# Minibinder mutations at the surface of a Methylobacteriaceae minor capsid protein

The target is a minor capsid protein from Methylobacteriaceae.

Target sequence: MRLDLLADFLELRGIGTPGIDIFEDQMPADCRTGVLLKLPLQGIDIDHELPGYFRGKVQAIVRAQKAEDGDRLAKRVMDALTLYRHGLVDKEGREVLFINHMRPKTLPIIYPRSEGNGKEWSINMDASYVLR

Starting binder sequence: GEFDYWTYDQLLDKRDYLLNKFEWYAKKFKDDEEKVEKIEEILEEFKDVEGKTKKELREDVEELDDYLKEIEQ

The two are predicted to dock like this:
Amino acid sequence: MRLDLLADFLELRGIGTPGIDIFEDQMPADCRTGVLLKLPLQGIDIDHELPGYFRGKVQAIVRAQKAEDGDRLAKRVMDALTLYRHGLVDKEGREVLFINHMRPKTLPIIYPRSEGNGKEWSINMDASYVLR
Amino acid sequence: GEFDYWTYDQLLDKRDYLLNKFEWYAKKFKDDEEKVEKIEEILEEFKDVEGKTKKELREDVEELDDYLKEIEQ
């Protein structure tokens, strides 16, 4: 999975800006509103009969100070990441990631931050995809 | 049949897998114009997936699995 391409895609959908309020793997502790994209710690199986095909999980974490703002942002992120047969391109315009499907299994899960103020919404996506 | 008790998600994943395997076979059999043409027809027939019911996914998987067995002969 290419989290950098998903972050760029969220920017195209008007959700935010990579490096400012969209992050990969880690989000700054002082960020008050933003989106973190990460892969869960579970390994990704290799299919020895179909090179480049993968199934895995993708997590998006929305941070916000007010519940209404977080609910709205989490829904926009979840909807933007719900994809069927969608190609994502690198900066040279080459389709390097093809998403067969990406879809949530649950509605966003809300919890208080472990440190600092505000809340976080966990968006857990199942993905089937090809790296080309 | 084999897929009668599969969940929606299992059927969707299998459907994706079979289509990606056909794409791989199109490269493998590139010199067999008849096979490539058949594979391209299959890929076009099954290109749309969004909004399909569990029953429709099962029917797709059953049909794709049968086509795969024919191509692998």

All structures and effects described here come from a structural model and remain predictions, unverified by experiment.

## Helix 1 and the target's strands

Given Y8N + D9M + D16Y, the model expects much weaker binding than for the starting design, which remains the running best. All three mutations lie in the binder's helix 1. N8 loses the tyrosine's contact with target R103, and M9 merely rests against R103 where D9 forms salt bridges to R103 and K105. Y16 lies against target R85, N100 and H101 but gives up the aspartate's hydrogen bonds to H101 and S128. Binder V49 and E50 also leave target Y84. Lost polar pairing and added bulk may both contribute.

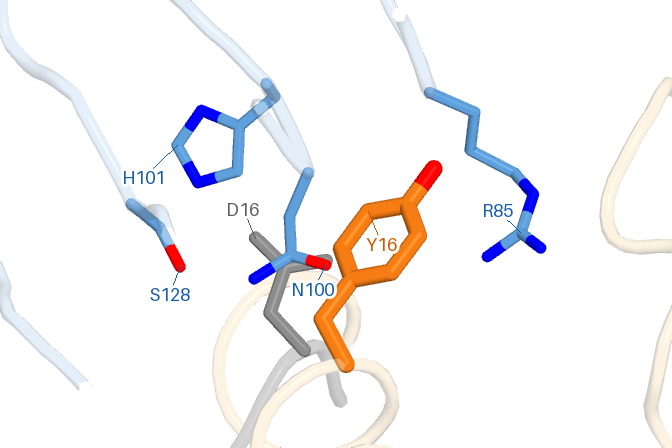
D16Y beside target R85, N100, H101 and S128, with the old side chain gray, the new one orange and the target's residues blue. Here and below, any dashes link polar atoms that lie close in one sampled model; the text goes by what most predictions agree on, which may be fewer bonds.

Versus the running best, the D13S + N20T + K47E variant is probably the weaker binder. In helix 1, the short, neutral S13 only grazes target Y53 and H101, and the salt bridge to R55 disappears. T20 trades a hydrogen bond to target N100 and contact with V130 for packing against L50 and Y53. Binder E47, in a loop, gains a salt bridge to target R85, but this apparently cannot offset the losses, which include the hydrogen bond from binder Y17 to target D47.

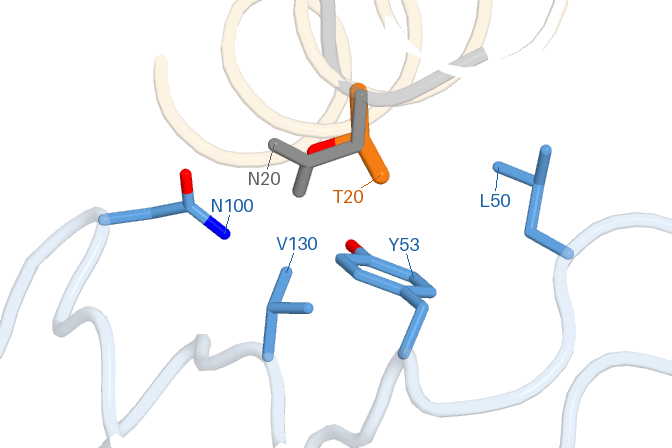
N20T with target L50, Y53, N100 and V130.

## Binder positions 16 and 17 and their surroundings

The predicted affinity of D13T + Y17V + V49Q marks a steep decline from the running best. The model cannot place this design reliably, so only the original contacts are informative. Binder D13 pairs with target R55, binder Y17 hydrogen-bonds to target D47 while lying against L50 and Y53, and the loop residue V49 touches target Y84. The mutations remove a charge, an aromatic ring and a hydrophobic side chain at once, and their effects cannot be separated.

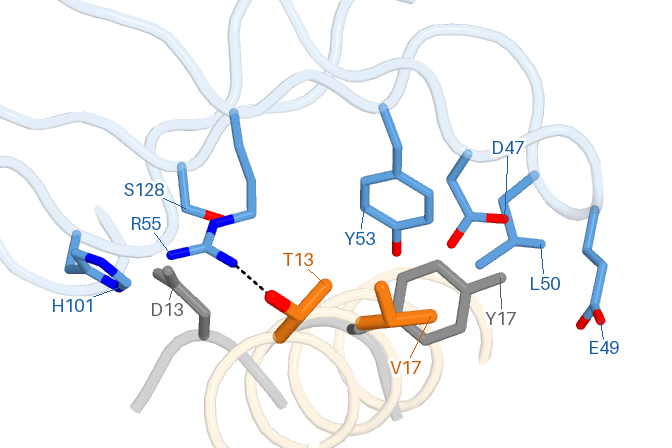
Y17V and D13T with target D47, E49, L50, Y53, R55, H101 and S128.

When Y17F alone is put into the binder, predicted affinity falls sharply, and no dependable bound arrangement emerges. Phenylalanine keeps the ring and lacks only the hydroxyl. This suggests that the hydrogen bond to target D47 is central to positioning helix 1, and that hydrophobic contact with L50 and Y53 is insufficient by itself.

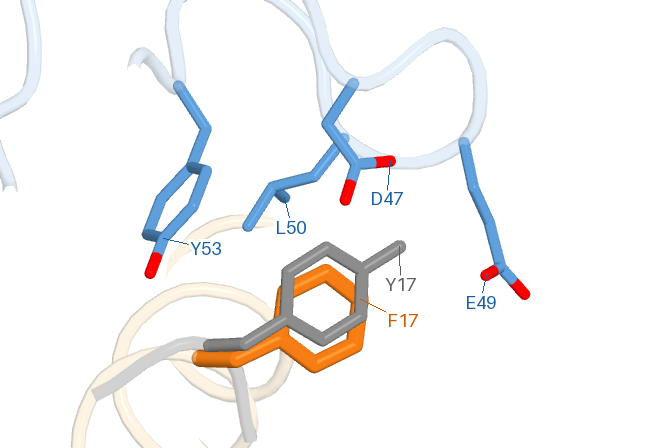
Y17F with target D47, E49, L50 and Y53.

If the binder undergoes Y8H + D9Y + D16E + E50N, the complex is expected to form far less readily. Its geometry is uncertain. D9Y removes the charge that pairs with target R103 and K105, while Y8H and E50N alter side chains resting on target R103 and Y84, respectively. D16E keeps its charge but extends it by a methylene group, possibly too far for the hydrogen bonds to target H101 and S128.

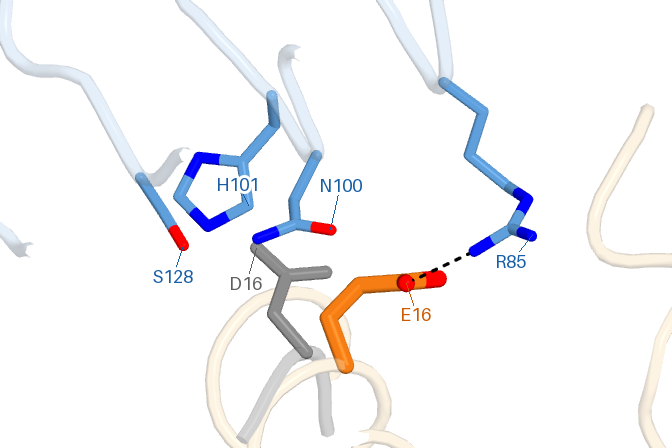
D16E with target R85, N100, H101 and S128.

With D16E + L19I + E23L + E50K, affinity will probably decrease greatly. Again the model settles on no reliable complex. Binder L19 and E23, both in helix 1, originally just brush target R85, and E50K reverses a charge beside target Y84. This design and the previous one both lengthen residue 16, which hints at limited room there, although both also change residue 50.

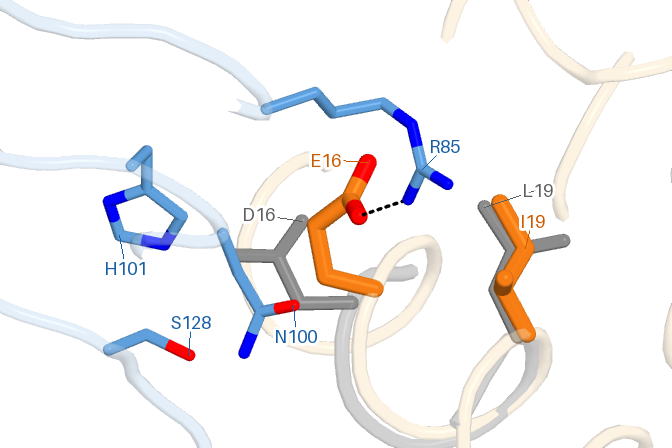
D16E and L19I with target R85, N100, H101 and S128.

Given Y17E, the model expects greatly diminished binding. It offers no trustworthy placement of the binder. Glutamate removes the ring that covers target L50 and Y53 and brings a negative charge toward target D47 and E49. Repulsion where tyrosine donates a hydrogen bond is a plausible part of the cost.

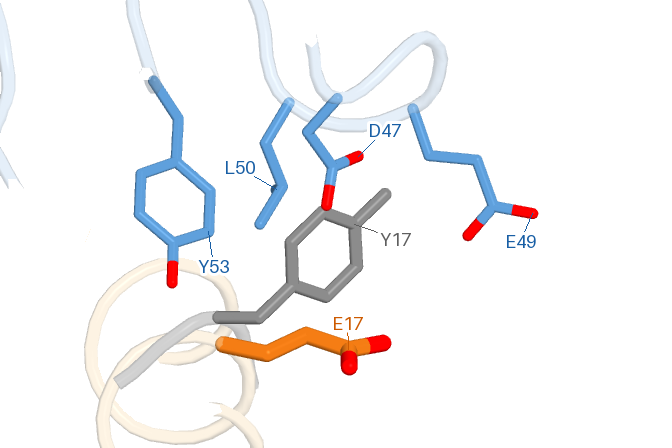
Y17E with target D47, E49, L50 and Y53.

## Helix 1 from the P51 loop to R55 of the target

Compared with the running best, the W24Y variant is probably the stronger binder. Tryptophan at this helix 1 position contacts target L50, whereas tyrosine lies against both L50 and P51. Aromatic rings often pack well against proline, and the smaller ring may fit this loop more closely. W24Y is carried forward.

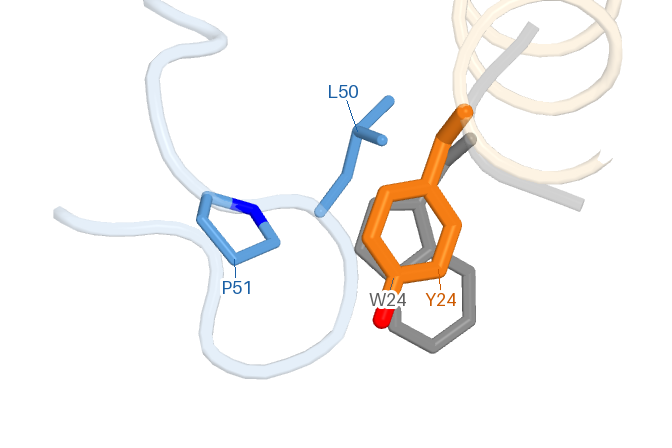
W24Y with target L50 and P51.

The predicted affinity of D13E + D16G + E41K + T53S is an improvement over the running best. Binder E13 retains the salt bridge to target R55 and also hydrogen-bonds to Y53, makes a backbone hydrogen bond with N100, and packs against H101 and S128. G16 gives up the aspartate's contacts and instead forms backbone hydrogen bonds with target Y84 and R85.

One reading is that glycine lets the helix approach more closely while the longer glutamate takes over the space near target H101 and S128. Binder K41, in helix 2, and S53, in a loop, make no persistent target contact. No mutation can be credited individually, and all four are carried forward.

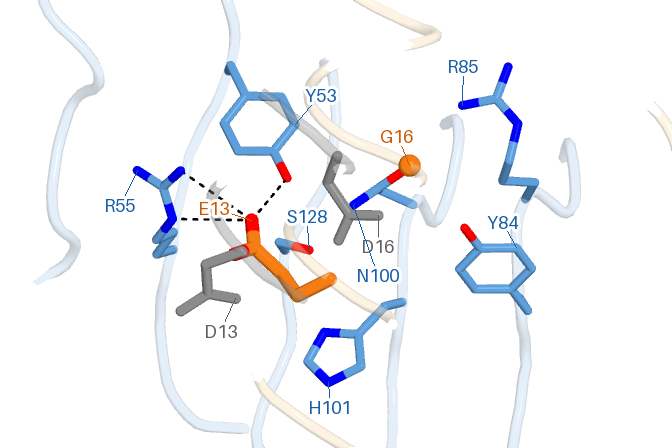
D13E and D16G with target Y53, R55, Y84, R85, N100, H101 and S128.

Putting L12W + E13D + L19Q into the binder lowers predicted affinity substantially. In the running best, binder L12 packs against target Y84 and H101 and has a backbone hydrogen bond with Y84. The bulkier W12 keeps only the packing on Y84. D13 preserves the polar interactions of E13 but no longer reaches target S128, and Q19 scarcely meets target R85, against which leucine packs. The cost may reflect a looser fit at several points along the helix.

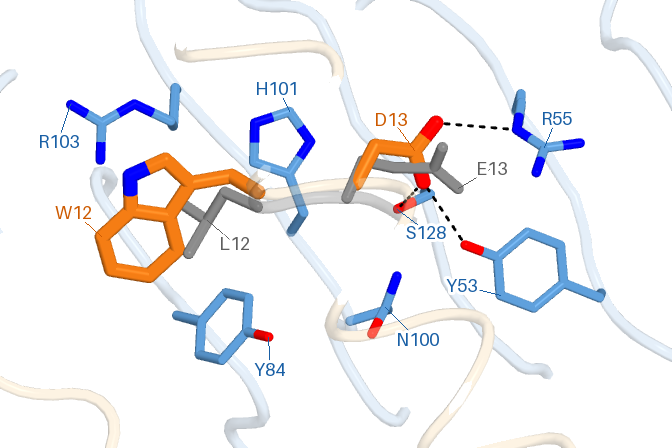
E13D and L12W with target Y53, R55, Y84, N100, H101, R103 and S128.

If the binder undergoes E13Q, the complex is expected to form less readily. Glutamine keeps the backbone hydrogen bond with target N100 and the contact with H101, but loses the salt bridge to R55, the hydrogen bond to Y53 and the packing on S128. Because the two side chains are nearly the same size, this single mutation points to the value of the negative charge.

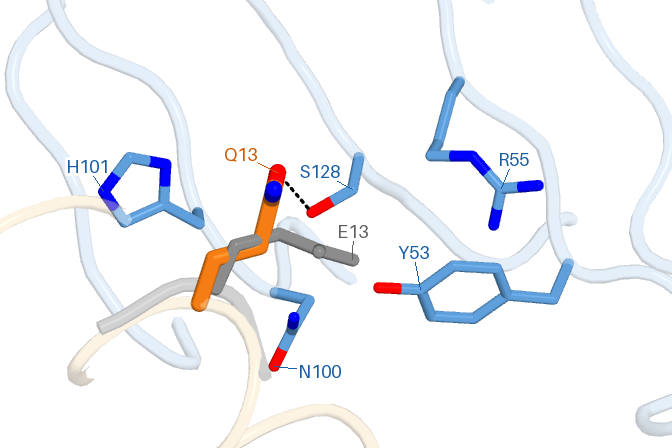
E13Q with target Y53, R55, N100, H101 and S128.

## The target loop from D47 to P51

In the case of Y17I, affinity will probably drop steeply. Isoleucine still touches target Y53 but loses L50 and all contact with D47. Binder N20 now meets target L50, and binder E23 forms a salt bridge with target R132, without making up the difference. As with phenylalanine, hydrophobic character alone seems inadequate at position 17.

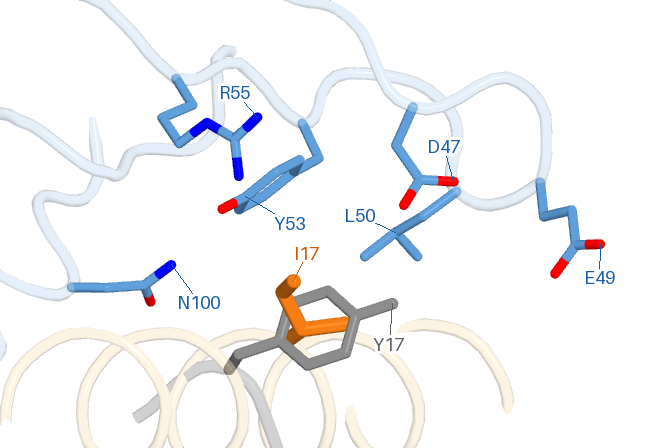
Y17I with target D47, E49, L50, Y53, R55 and N100.

Given K21P, the model expects severely diminished binding. No credible complex is obtained. Binder K21 lies against target E49 and forms a salt bridge with it. Proline removes that charge and, lacking a backbone amide hydrogen, probably also distorts helix 1 between Y17 and Y24.

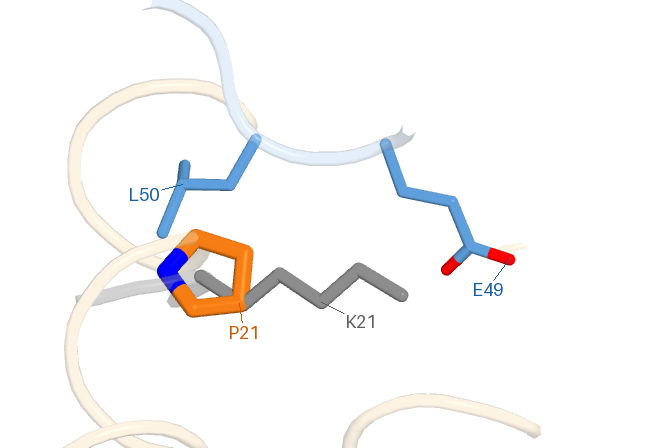
K21P, with the variant superimposed on the earlier design's pose, beside target E49 and L50.

Versus the running best, the K21R variant is probably an equally good binder. Arginine preserves the packing and salt bridge with target E49 and adds contact with L50. Either long, positive side chain appears to serve here, and the running best keeps its lysine.

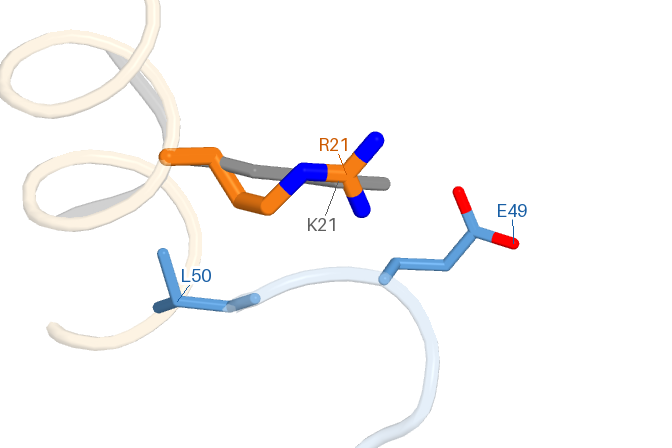
K21R with target E49 and L50.

The predicted affinity of E13D + Y17R + L19F shows a large decline from the running best. Binder R17 forms salt bridges with target D47 and E49 and packs on L50 and Y53, but binder K21 loses its own bridge to E49, perhaps through competition. D13 still pairs with target R55 and hydrogen-bonds to H101, while losing Y53, N100 and S128. F19 rests on target R85 as leucine does. The new salt bridges apparently do not compensate for replacing the tyrosine and shortening residue 13, though neither change is isolated here.

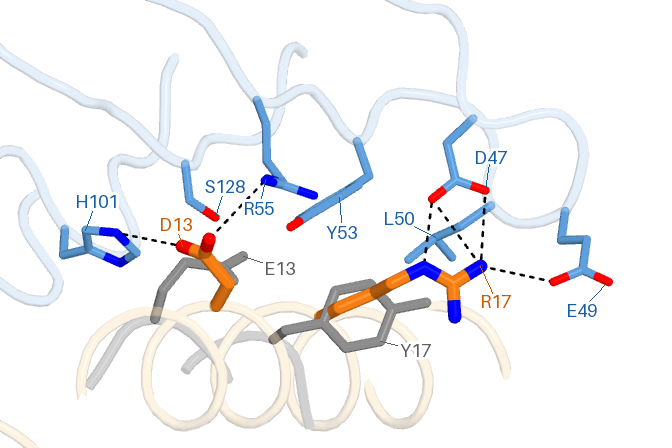
Y17R and E13D with target D47, E49, L50, Y53, R55, H101 and S128.

When Y8G + K21N + E23A + Y24S is introduced, modelled affinity falls markedly, and the binder's placement becomes uncertain. These mutations remove the salt bridges from binder K21 to target E49 and from binder E23 to target R85, along with the ring covering target L50 and P51. Binder Y8 only skims target R103 by this stage, although glycine there could destabilize the helix. The combined losses plausibly leave helix 1 poorly anchored.

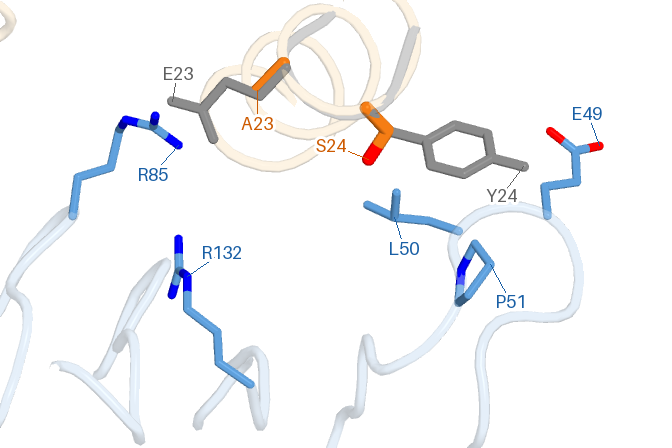
Y24S and E23A, with the variant superimposed on the earlier design's pose, beside target E49, L50, P51, R85 and R132.

## The binder's periphery and the early turns of helix 1

If the binder undergoes W6Y + T7S + E40K, the complex is expected to form more readily. Positions 6 and 7 lie in the loop before helix 1, and position 40 is in helix 2. None has a lasting target contact before or after mutation, so the contacts do not explain the gain. All three mutations are carried forward.

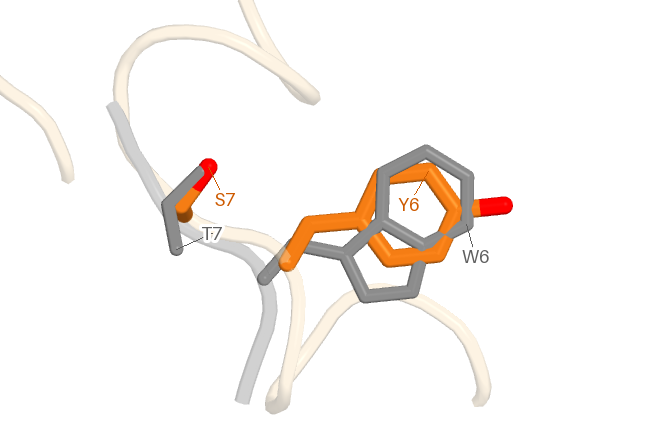
W6Y and T7S, with no target residue near enough to be drawn.

With L12M, affinity will probably stay about where it is. Methionine keeps the packing and backbone hydrogen bond with target Y84 but loses leucine's contact with R103. Nearby, binder D9 gains contact with target H101, while binder E13 gains a hydrogen bond to target S128 and loses its packing on R55. These small exchanges seem to balance, and leucine is retained.

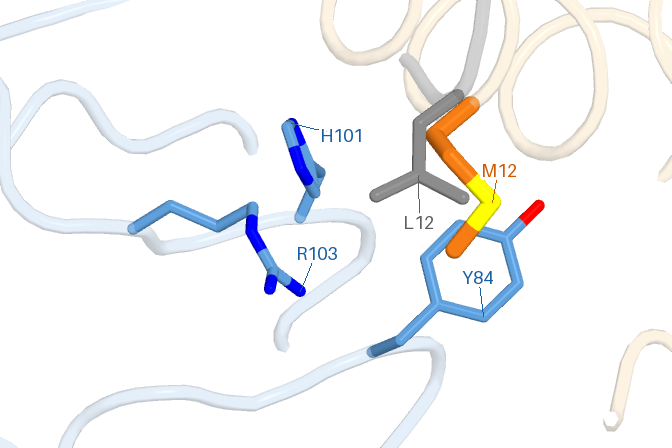
L12M with target Y84, H101 and R103.

## The resulting interface

The best design overall carries W6Y + T7S + D13E + D16G + W24Y + E40K + E41K + T53S. It is predicted to bind far better than the starting design, and the model is confident in its interface.

Final binder sequence: GEFDYYSYDQLLEKRGYLLNKFEYYAKKFKDDEEKVEKIKKILEEFKDVEGKSKKELREDVEELDDYLKEIEQ

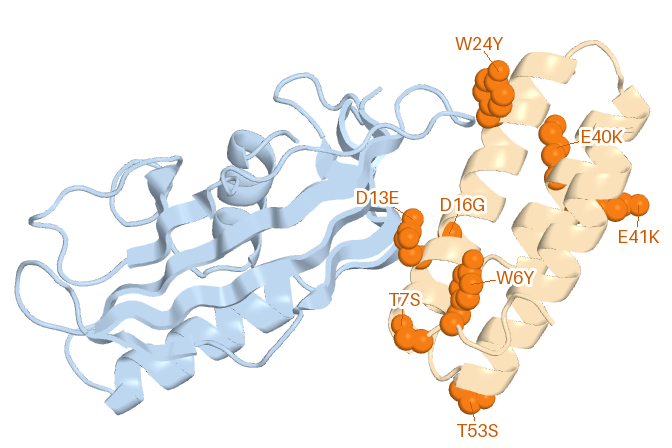
The whole final complex, with the target pale blue, the binder pale orange and the side chains that differ from the start shown as orange spheres.

The predictions favor a helix that spans the target's strands and its D47 to P51 loop. The clearest preference is for tyrosine at binder position 17, offering a hydroxyl to target D47 and a ring to L50 and Y53. Position 13 favors a negative charge for target R55, with glutamate in the best design. Its companion is glycine at 16, whose backbone meets target Y84 and R85, although that pair is never tested apart from other mutations. Position 21 accepts lysine or arginine opposite target E49, position 24 favors tyrosine over tryptophan against L50 and P51, and position 12 accepts leucine or methionine against Y84.

The supporting contacts are less directly tested. Binder D9 and E23 pair with target R103 and R85, respectively, binder N20 hydrogen-bonds to target R85 and N100, and binder L19 and V49 provide hydrophobic contact with target R85 and Y84, respectively.

The predictions argue against replacing binder Y17, neutralizing position 13 or placing proline at 21. With less certainty, since the evidence comes from combined mutations, they also disfavor enlarging residue 16, placing tryptophan at 12 and stripping away the charges that face target R103 and R85.